Biochemist: Which surface of the target does this nanobody cover?

Structural biologist: Mostly a face of β-strands and adjoining loops on an Imm1 family immunity protein from Burkholderia, with aromatic and aliphatic side chains bordered by acidic ones. All structures and binding outcomes here are computed, not measured.

Biochemist: The target sequence is MYADDFDGENEVATLDELIEFLGRKPAFNANNFTLTFEDDGFPQLNIFSKDEIAVVYYMDAGENFVSQGRSREVAVETFYENKLGGEVKLAKSCVVAKDEAIEAAKQFFSTRKRPDVLSWDEL

The starting binder is QVQLVESGGGLVQAGGSLRLSCAASGFTSSIFLMWWYRQAPGKEREWVAAIRISNGGKWYADSVKGRFTISRDNAKNTVYLQMNSLKPEDTAVYYCNVITLPEDEPQKSYWGQGTQVTVSA

Numbering runs sequentially along each chain, with no antibody scheme. Is binding enhanced by P102A, in the binder's CDR3?

Structural biologist: Yes, it is predicted to be. Proline lies against target Y57, L90 and C94. Alanine gives up that packing but keeps the backbone hydrogen bond with A91 and adds one to Y57, perhaps because the backbone is freed from proline's ring. P102A enters the running best, on which each step builds.

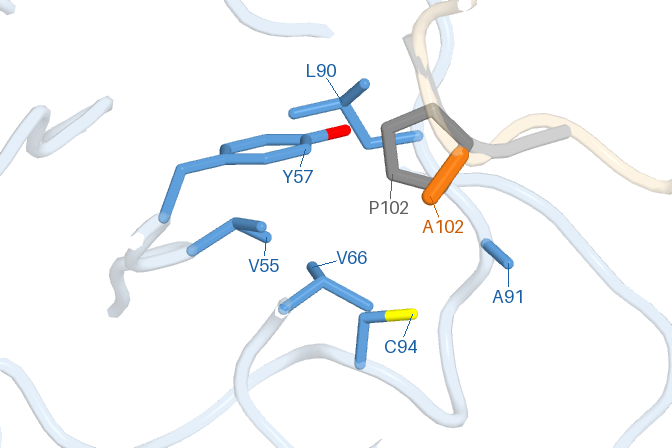
P102A near target Y57, L90, A91 and C94, with the old side chain gray, the new one orange and target residues blue. Dashes in these pictures mark polar contacts in a single prediction; the text follows the consensus of the predictions, so the two can differ.

Biochemist: Is F32L, in CDR1, likely to strengthen binding?

Structural biologist: No, it probably weakens it greatly. Phenylalanine touches target N46, F48, Y57 and M59, while leucine keeps only Y57 and M59. Binder R52 also loses its salt bridge with target E81. The flat ring seems to fill this site better, and it stays.

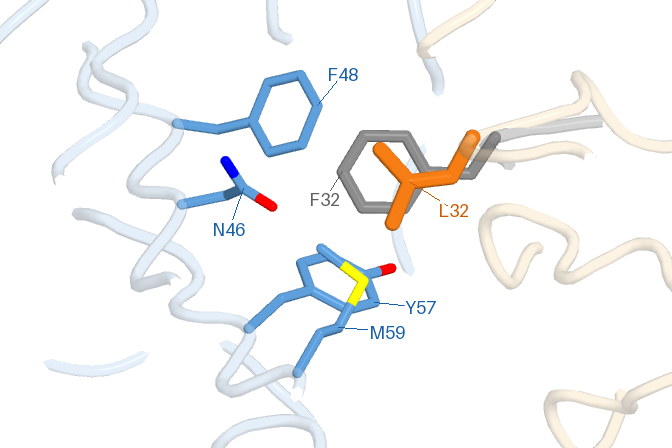
F32L beside target N46, F48, Y57 and M59.

Biochemist: Does the binder bind better with A50W, in CDR2?

Structural biologist: No, far worse in the prediction. Alanine rests against target F42, and with tryptophan no reliable complex emerges. There may be no room for it, so alanine remains.

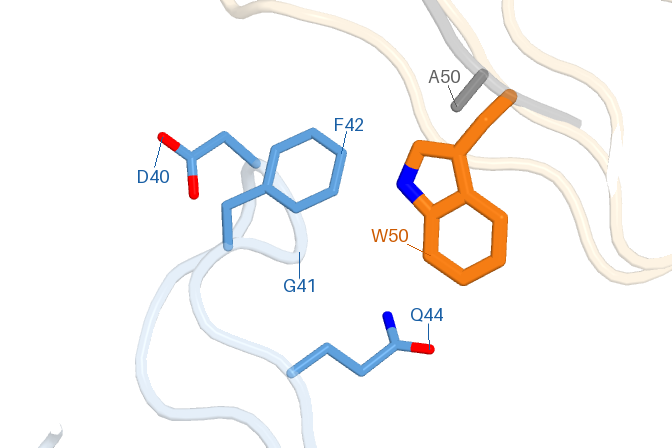
A50W near target D40, G41, F42 and Q44.

Biochemist: Is binding enhanced by F32W with L101R?

Structural biologist: No, predicted binding is sharply diminished, and the pair is dropped. Binder F32 and CDR3's L101 share target F48 and Y57, with L101 also reaching V88 and L90. The variant has no trustworthy placement. Extra bulk or a charge in this greasy patch could be responsible.

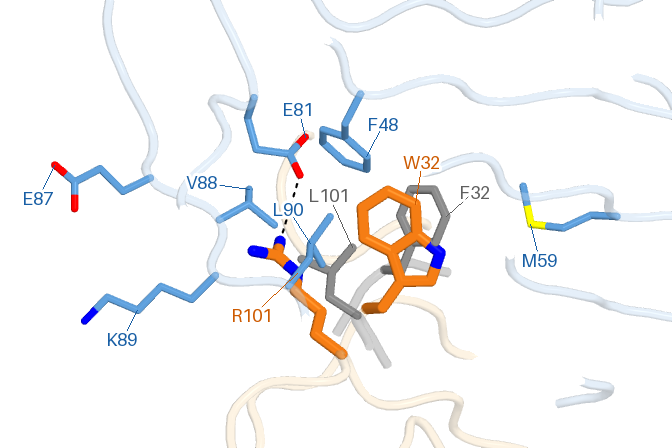
F32W and L101R near target F48, M59, V88 and L90.

Biochemist: Is I99A, in CDR3, likely to strengthen binding?

Structural biologist: No, it probably weakens it a great deal. Isoleucine now touches target N64, whereas alanine makes no lasting contact. Binder W35 picks up N64 but loses target A61, and binder W47 loses target D40. Isoleucine may brace its neighbours, and it stays.

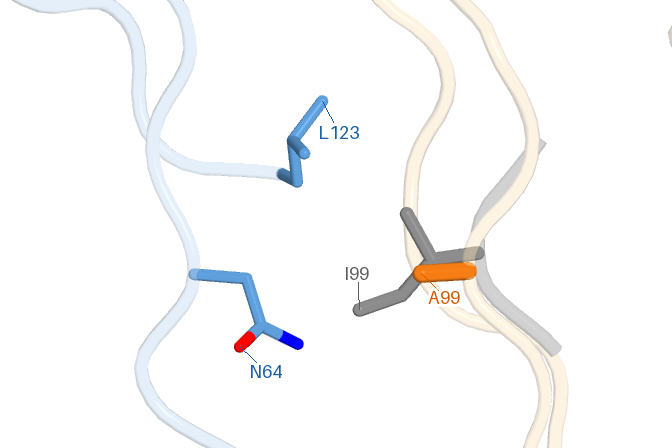
I99A with target N64 and L123.

Biochemist: Does it bind better with F32I?

Structural biologist: No, the model is far worse, so phenylalanine remains. In place of the ring's broad contact, isoleucine only grazes target Y57, V88 and L90. Binder Y37 loses its hydrogen bond to the target's G62 backbone, and binder A50 leaves target F42. Hydrophobicity alone appears insufficient.

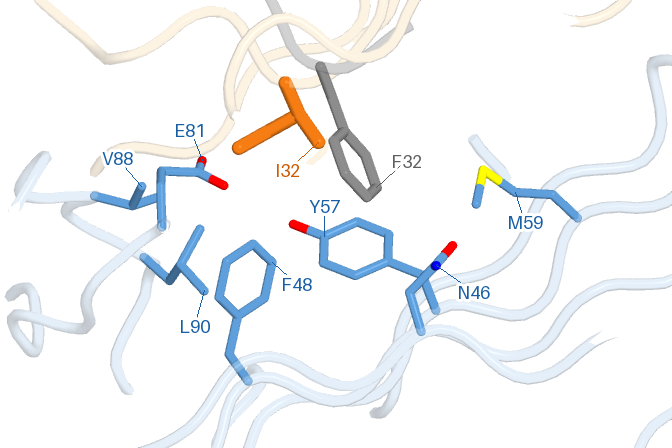
F32I among target N46, F48, Y57, M59, V88 and L90.

Biochemist: Is binding enhanced by L101Y with A102L?

Structural biologist: No, it is predicted to be diminished. Tyrosine gains a hydrogen bond to target E81 but loses Y57. Leucine at 102 touches target C94 but forfeits the backbone bond to Y57. Losing hold of Y57 may outweigh the gains, and neither is kept.

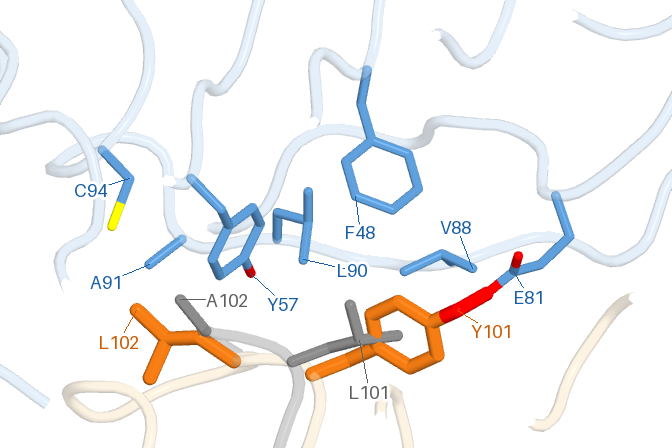
L101Y and A102L near target Y57, E81, A91 and C94.

Biochemist: Is W59R with I99T likely to strengthen binding?

Structural biologist: No, it probably weakens it severely, and both are discarded. CDR2's W59 covers target D40, G41 and F42, and binder I99 meets target N64. Arginine might seem suited to D40, but no dependable complex is predicted, and the blame cannot be divided.

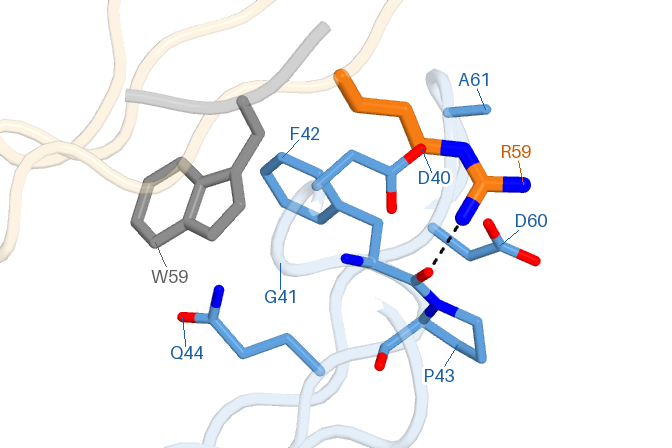
W59R beside target D40, G41 and F42.

Biochemist: Does it bind better with R52Y in CDR2 and K108Q in CDR3?

Structural biologist: No, far worse by prediction, so neither stays. Arginine hydrogen-bonds to target N32 and pairs with E81, while tyrosine merely brushes N46. Glutamine at 108 sits closer against target L123 than lysine does. The lost polar bonds are the likelier cause.

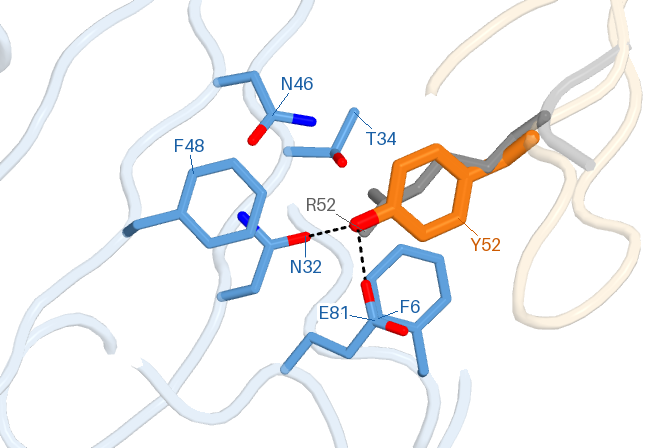
R52Y near target N32, T34, N46 and E81.

Biochemist: Is binding enhanced by S54K, I99Q and L101R together?

Structural biologist: No, computed binding is greatly diminished, and all are dropped. CDR2's S54 hydrogen-bonds to target E81, while binder I99 and L101 supply nonpolar packing. The variant cannot be placed with confidence, so no single cause stands out.

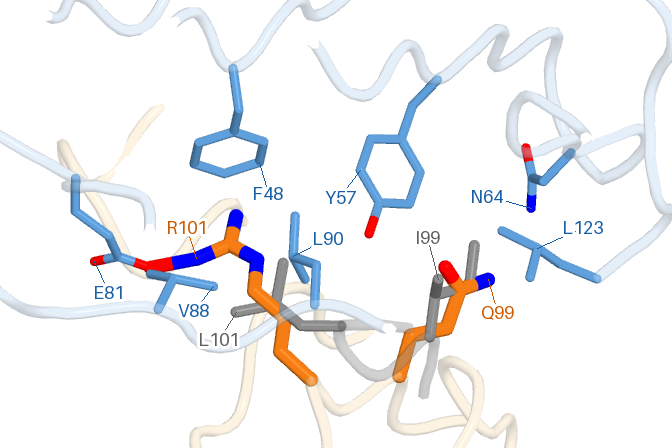
I99Q and L101R near target F48, Y57, N64 and L90.

Biochemist: Is T100V with S109N, both in CDR3, likely to strengthen binding?

Structural biologist: Yes, likely. Asparagine settles against target L123, which serine only skims. Neither residue at 100 makes persistent target contact, so any contribution there is unexplained. Both join the running best.

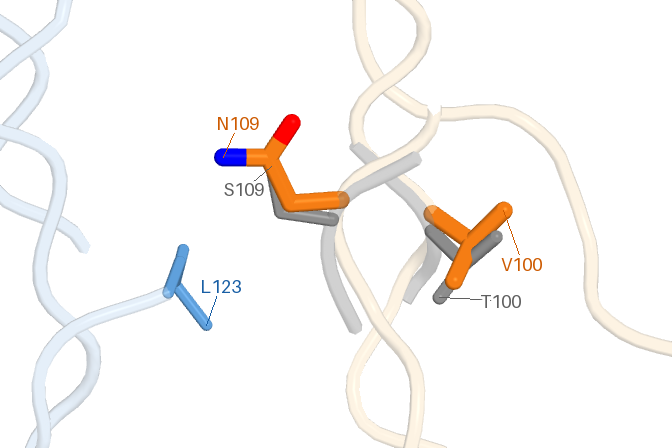
T100V and S109N with target L123.

Biochemist: Does it bind better with G57S in CDR2, plus E103G and D104L in CDR3?

Structural biologist: Yes, better in the model, and all are carried forward. Aspartate at 104 hardly reaches target V74, whereas leucine nestles against V74, A75, V76 and A91. That nonpolar match plausibly helps, though it is not isolated. Glycine at 103 loosens contact with target K89, binder position 57 has no stable contact either way, and binder F32 loses target F48.

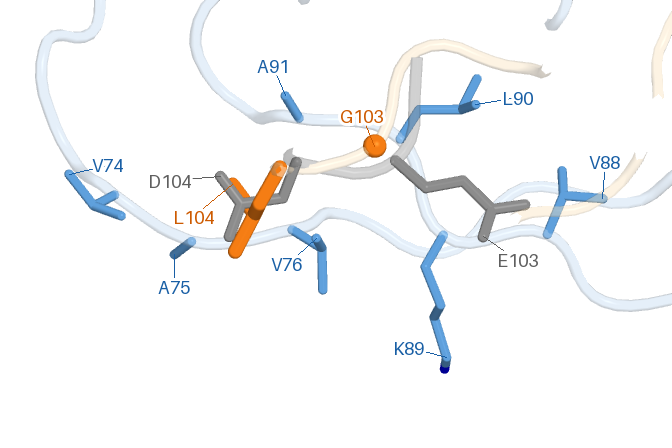
E103G and D104L near target V74, A75, V76, K89 and A91.

Biochemist: Is binding enhanced by R52F with S54R?

Structural biologist: No, it is predicted to be much diminished. Arginine at 54 takes over the hydrogen bonds to target N32 and T34 and pairs with D4, but the E81 salt bridge goes, and phenylalanine makes only glancing contacts. Arginine's exact position seems to matter. Both are dropped.

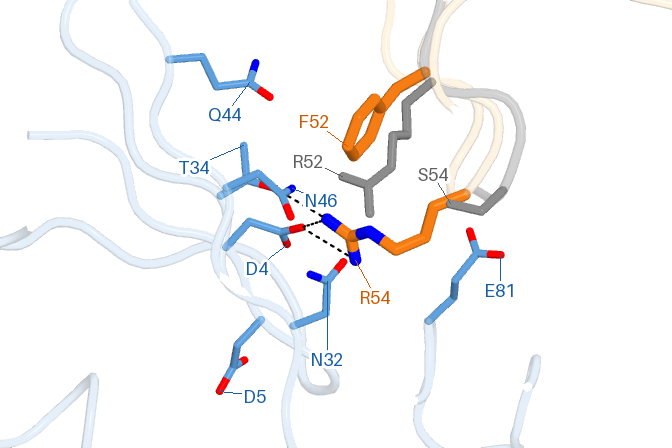
R52F and S54R near target D4, N32, T34 and E81.

Biochemist: Is L101F with L104D likely to strengthen binding?

Structural biologist: No, it probably weakens it, so both leucines stay. Like tyrosine, phenylalanine at 101 trades target Y57 for E81. Aspartate at 104 abandons the nonpolar patch, apart from a faint touch on target V76. Either could be costly.

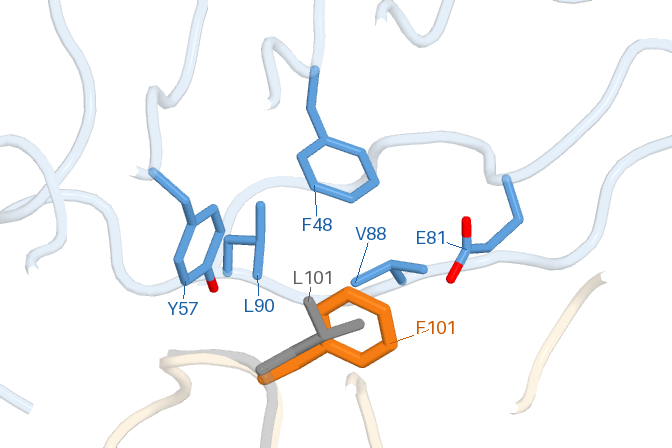
L101F among target F48, Y57, E81, V88 and L90.

Biochemist: Does it bind better with S57A, W59Q and L104F?

Structural biologist: No, far worse in the prediction, and none is kept. Glutamine holds target F42 and hydrogen-bonds to D60 and the A61 backbone, but releases D40 and G41, which alanine only brushes. Phenylalanine loses target A91. The binder shifts, pulling its W35 off target F42 and A61 and breaking its Y37 hydrogen bond. Tryptophan at 59 may help fix the orientation.

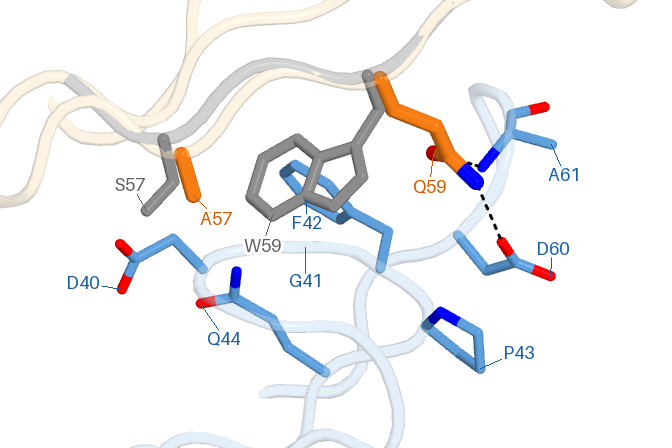
W59Q and S57A near target D40, F42, D60 and A61, with the old binder laid onto the new pose.

Biochemist: Is binding enhanced by N109I?

Structural biologist: No, modelled binding is diminished. Both side chains touch target L123, but only asparagine hydrogen-bonds to its backbone. That bond probably matters, and asparagine stays.

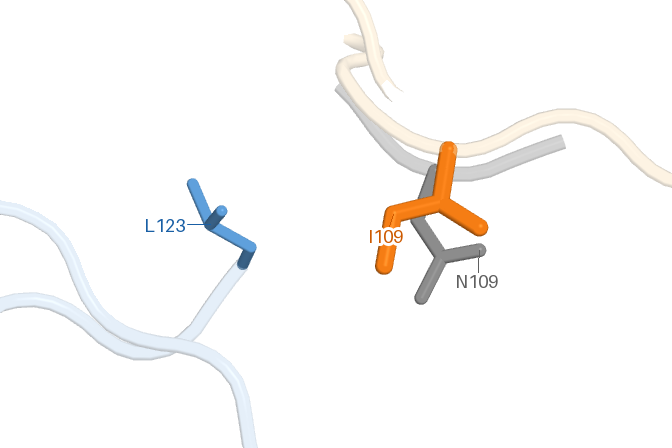
N109I beside target L123.

Biochemist: Is S54W with I99V likely to strengthen binding?

Structural biologist: No, it probably weakens it, and neither is kept. Tryptophan lies against target E81 and N82 without serine's hydrogen bond. Valine preserves isoleucine's current contact with target M59, so the lost bond is the more visible suspect.

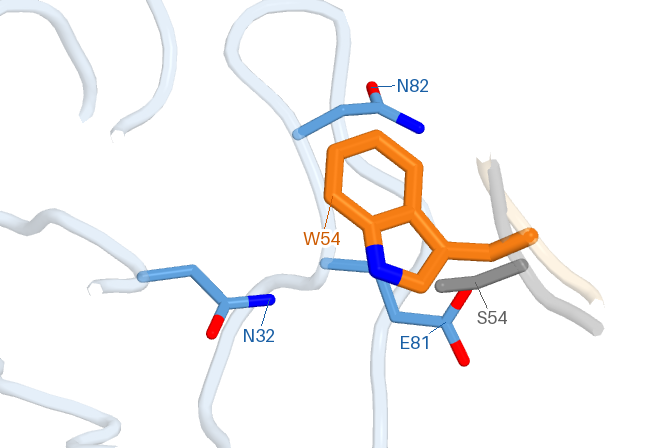
S54W near target N32, E81 and N82.

Biochemist: Does it bind better with S30T in CDR1, F32L and N109W?

Structural biologist: No, far worse as computed, and all are dropped. Position 30 swaps a faint contact with target V88 for one with E81. Leucine loses target N46, and binder R52's salt bridge disappears, as with F32L alone. Tryptophan touches target L123 without the hydrogen bond.

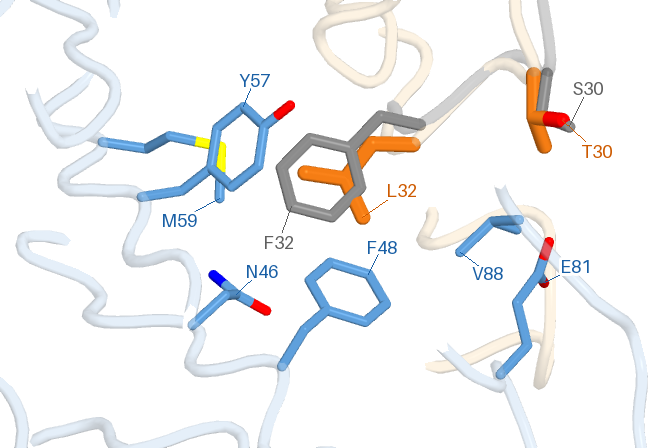
S30T and F32L near target N46, Y57, M59, E81 and V88.

Biochemist: Which design is best overall?

Structural biologist: The one carrying G57S, T100V, P102A, E103G, D104L and S109N. It is predicted to bind far better than the start, with a confidently modelled interface.

Its sequence is QVQLVESGGGLVQAGGSLRLSCAASGFTSSIFLMWWYRQAPGKEREWVAAIRISNGSKWYADSVKGRFTISRDNAKNTVYLQMNSLKPEDTAVYYCNVIVLAGLEPQKNYWGQGTQVTVSA

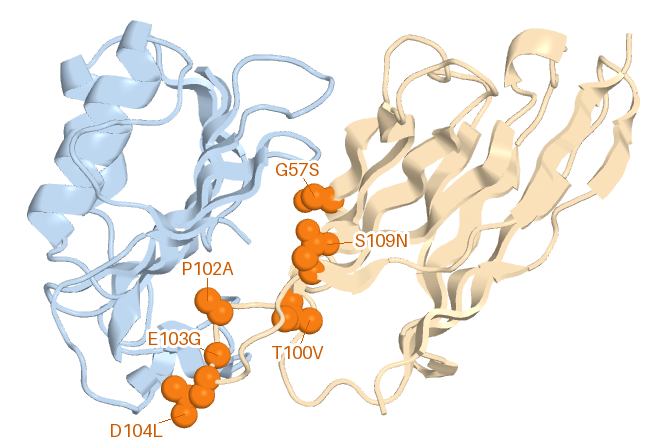
The whole final complex, with the target pale blue, the binder pale orange and side chains that differ from the start as orange spheres.

Biochemist: So what does this target want from a binder?

Structural biologist: The predictions favor closely fitted nonpolar side chains on the strand face: binder F32 and L101 around target Y57, and I99 beside target M59. Binder W35, W47, W59 and a small A50 surround target F42, and L104 suits the patch at target V74 to V76.

They also favor specific polar partners: binder R52 and S54 for target E81, Y37 for the target's G62 backbone, N109 for the target's L123 backbone, and a small residue at 102 whose backbone bonds to target Y57 and A91.

They argue against aliphatic replacements at binder position 32, bulk at 50, alanine at 99 and isoleucine at 109. Less certainly, because these come only in combinations, avoid rings or arginine at 101, rings at 52, polar residues at 59 and aspartate at 104.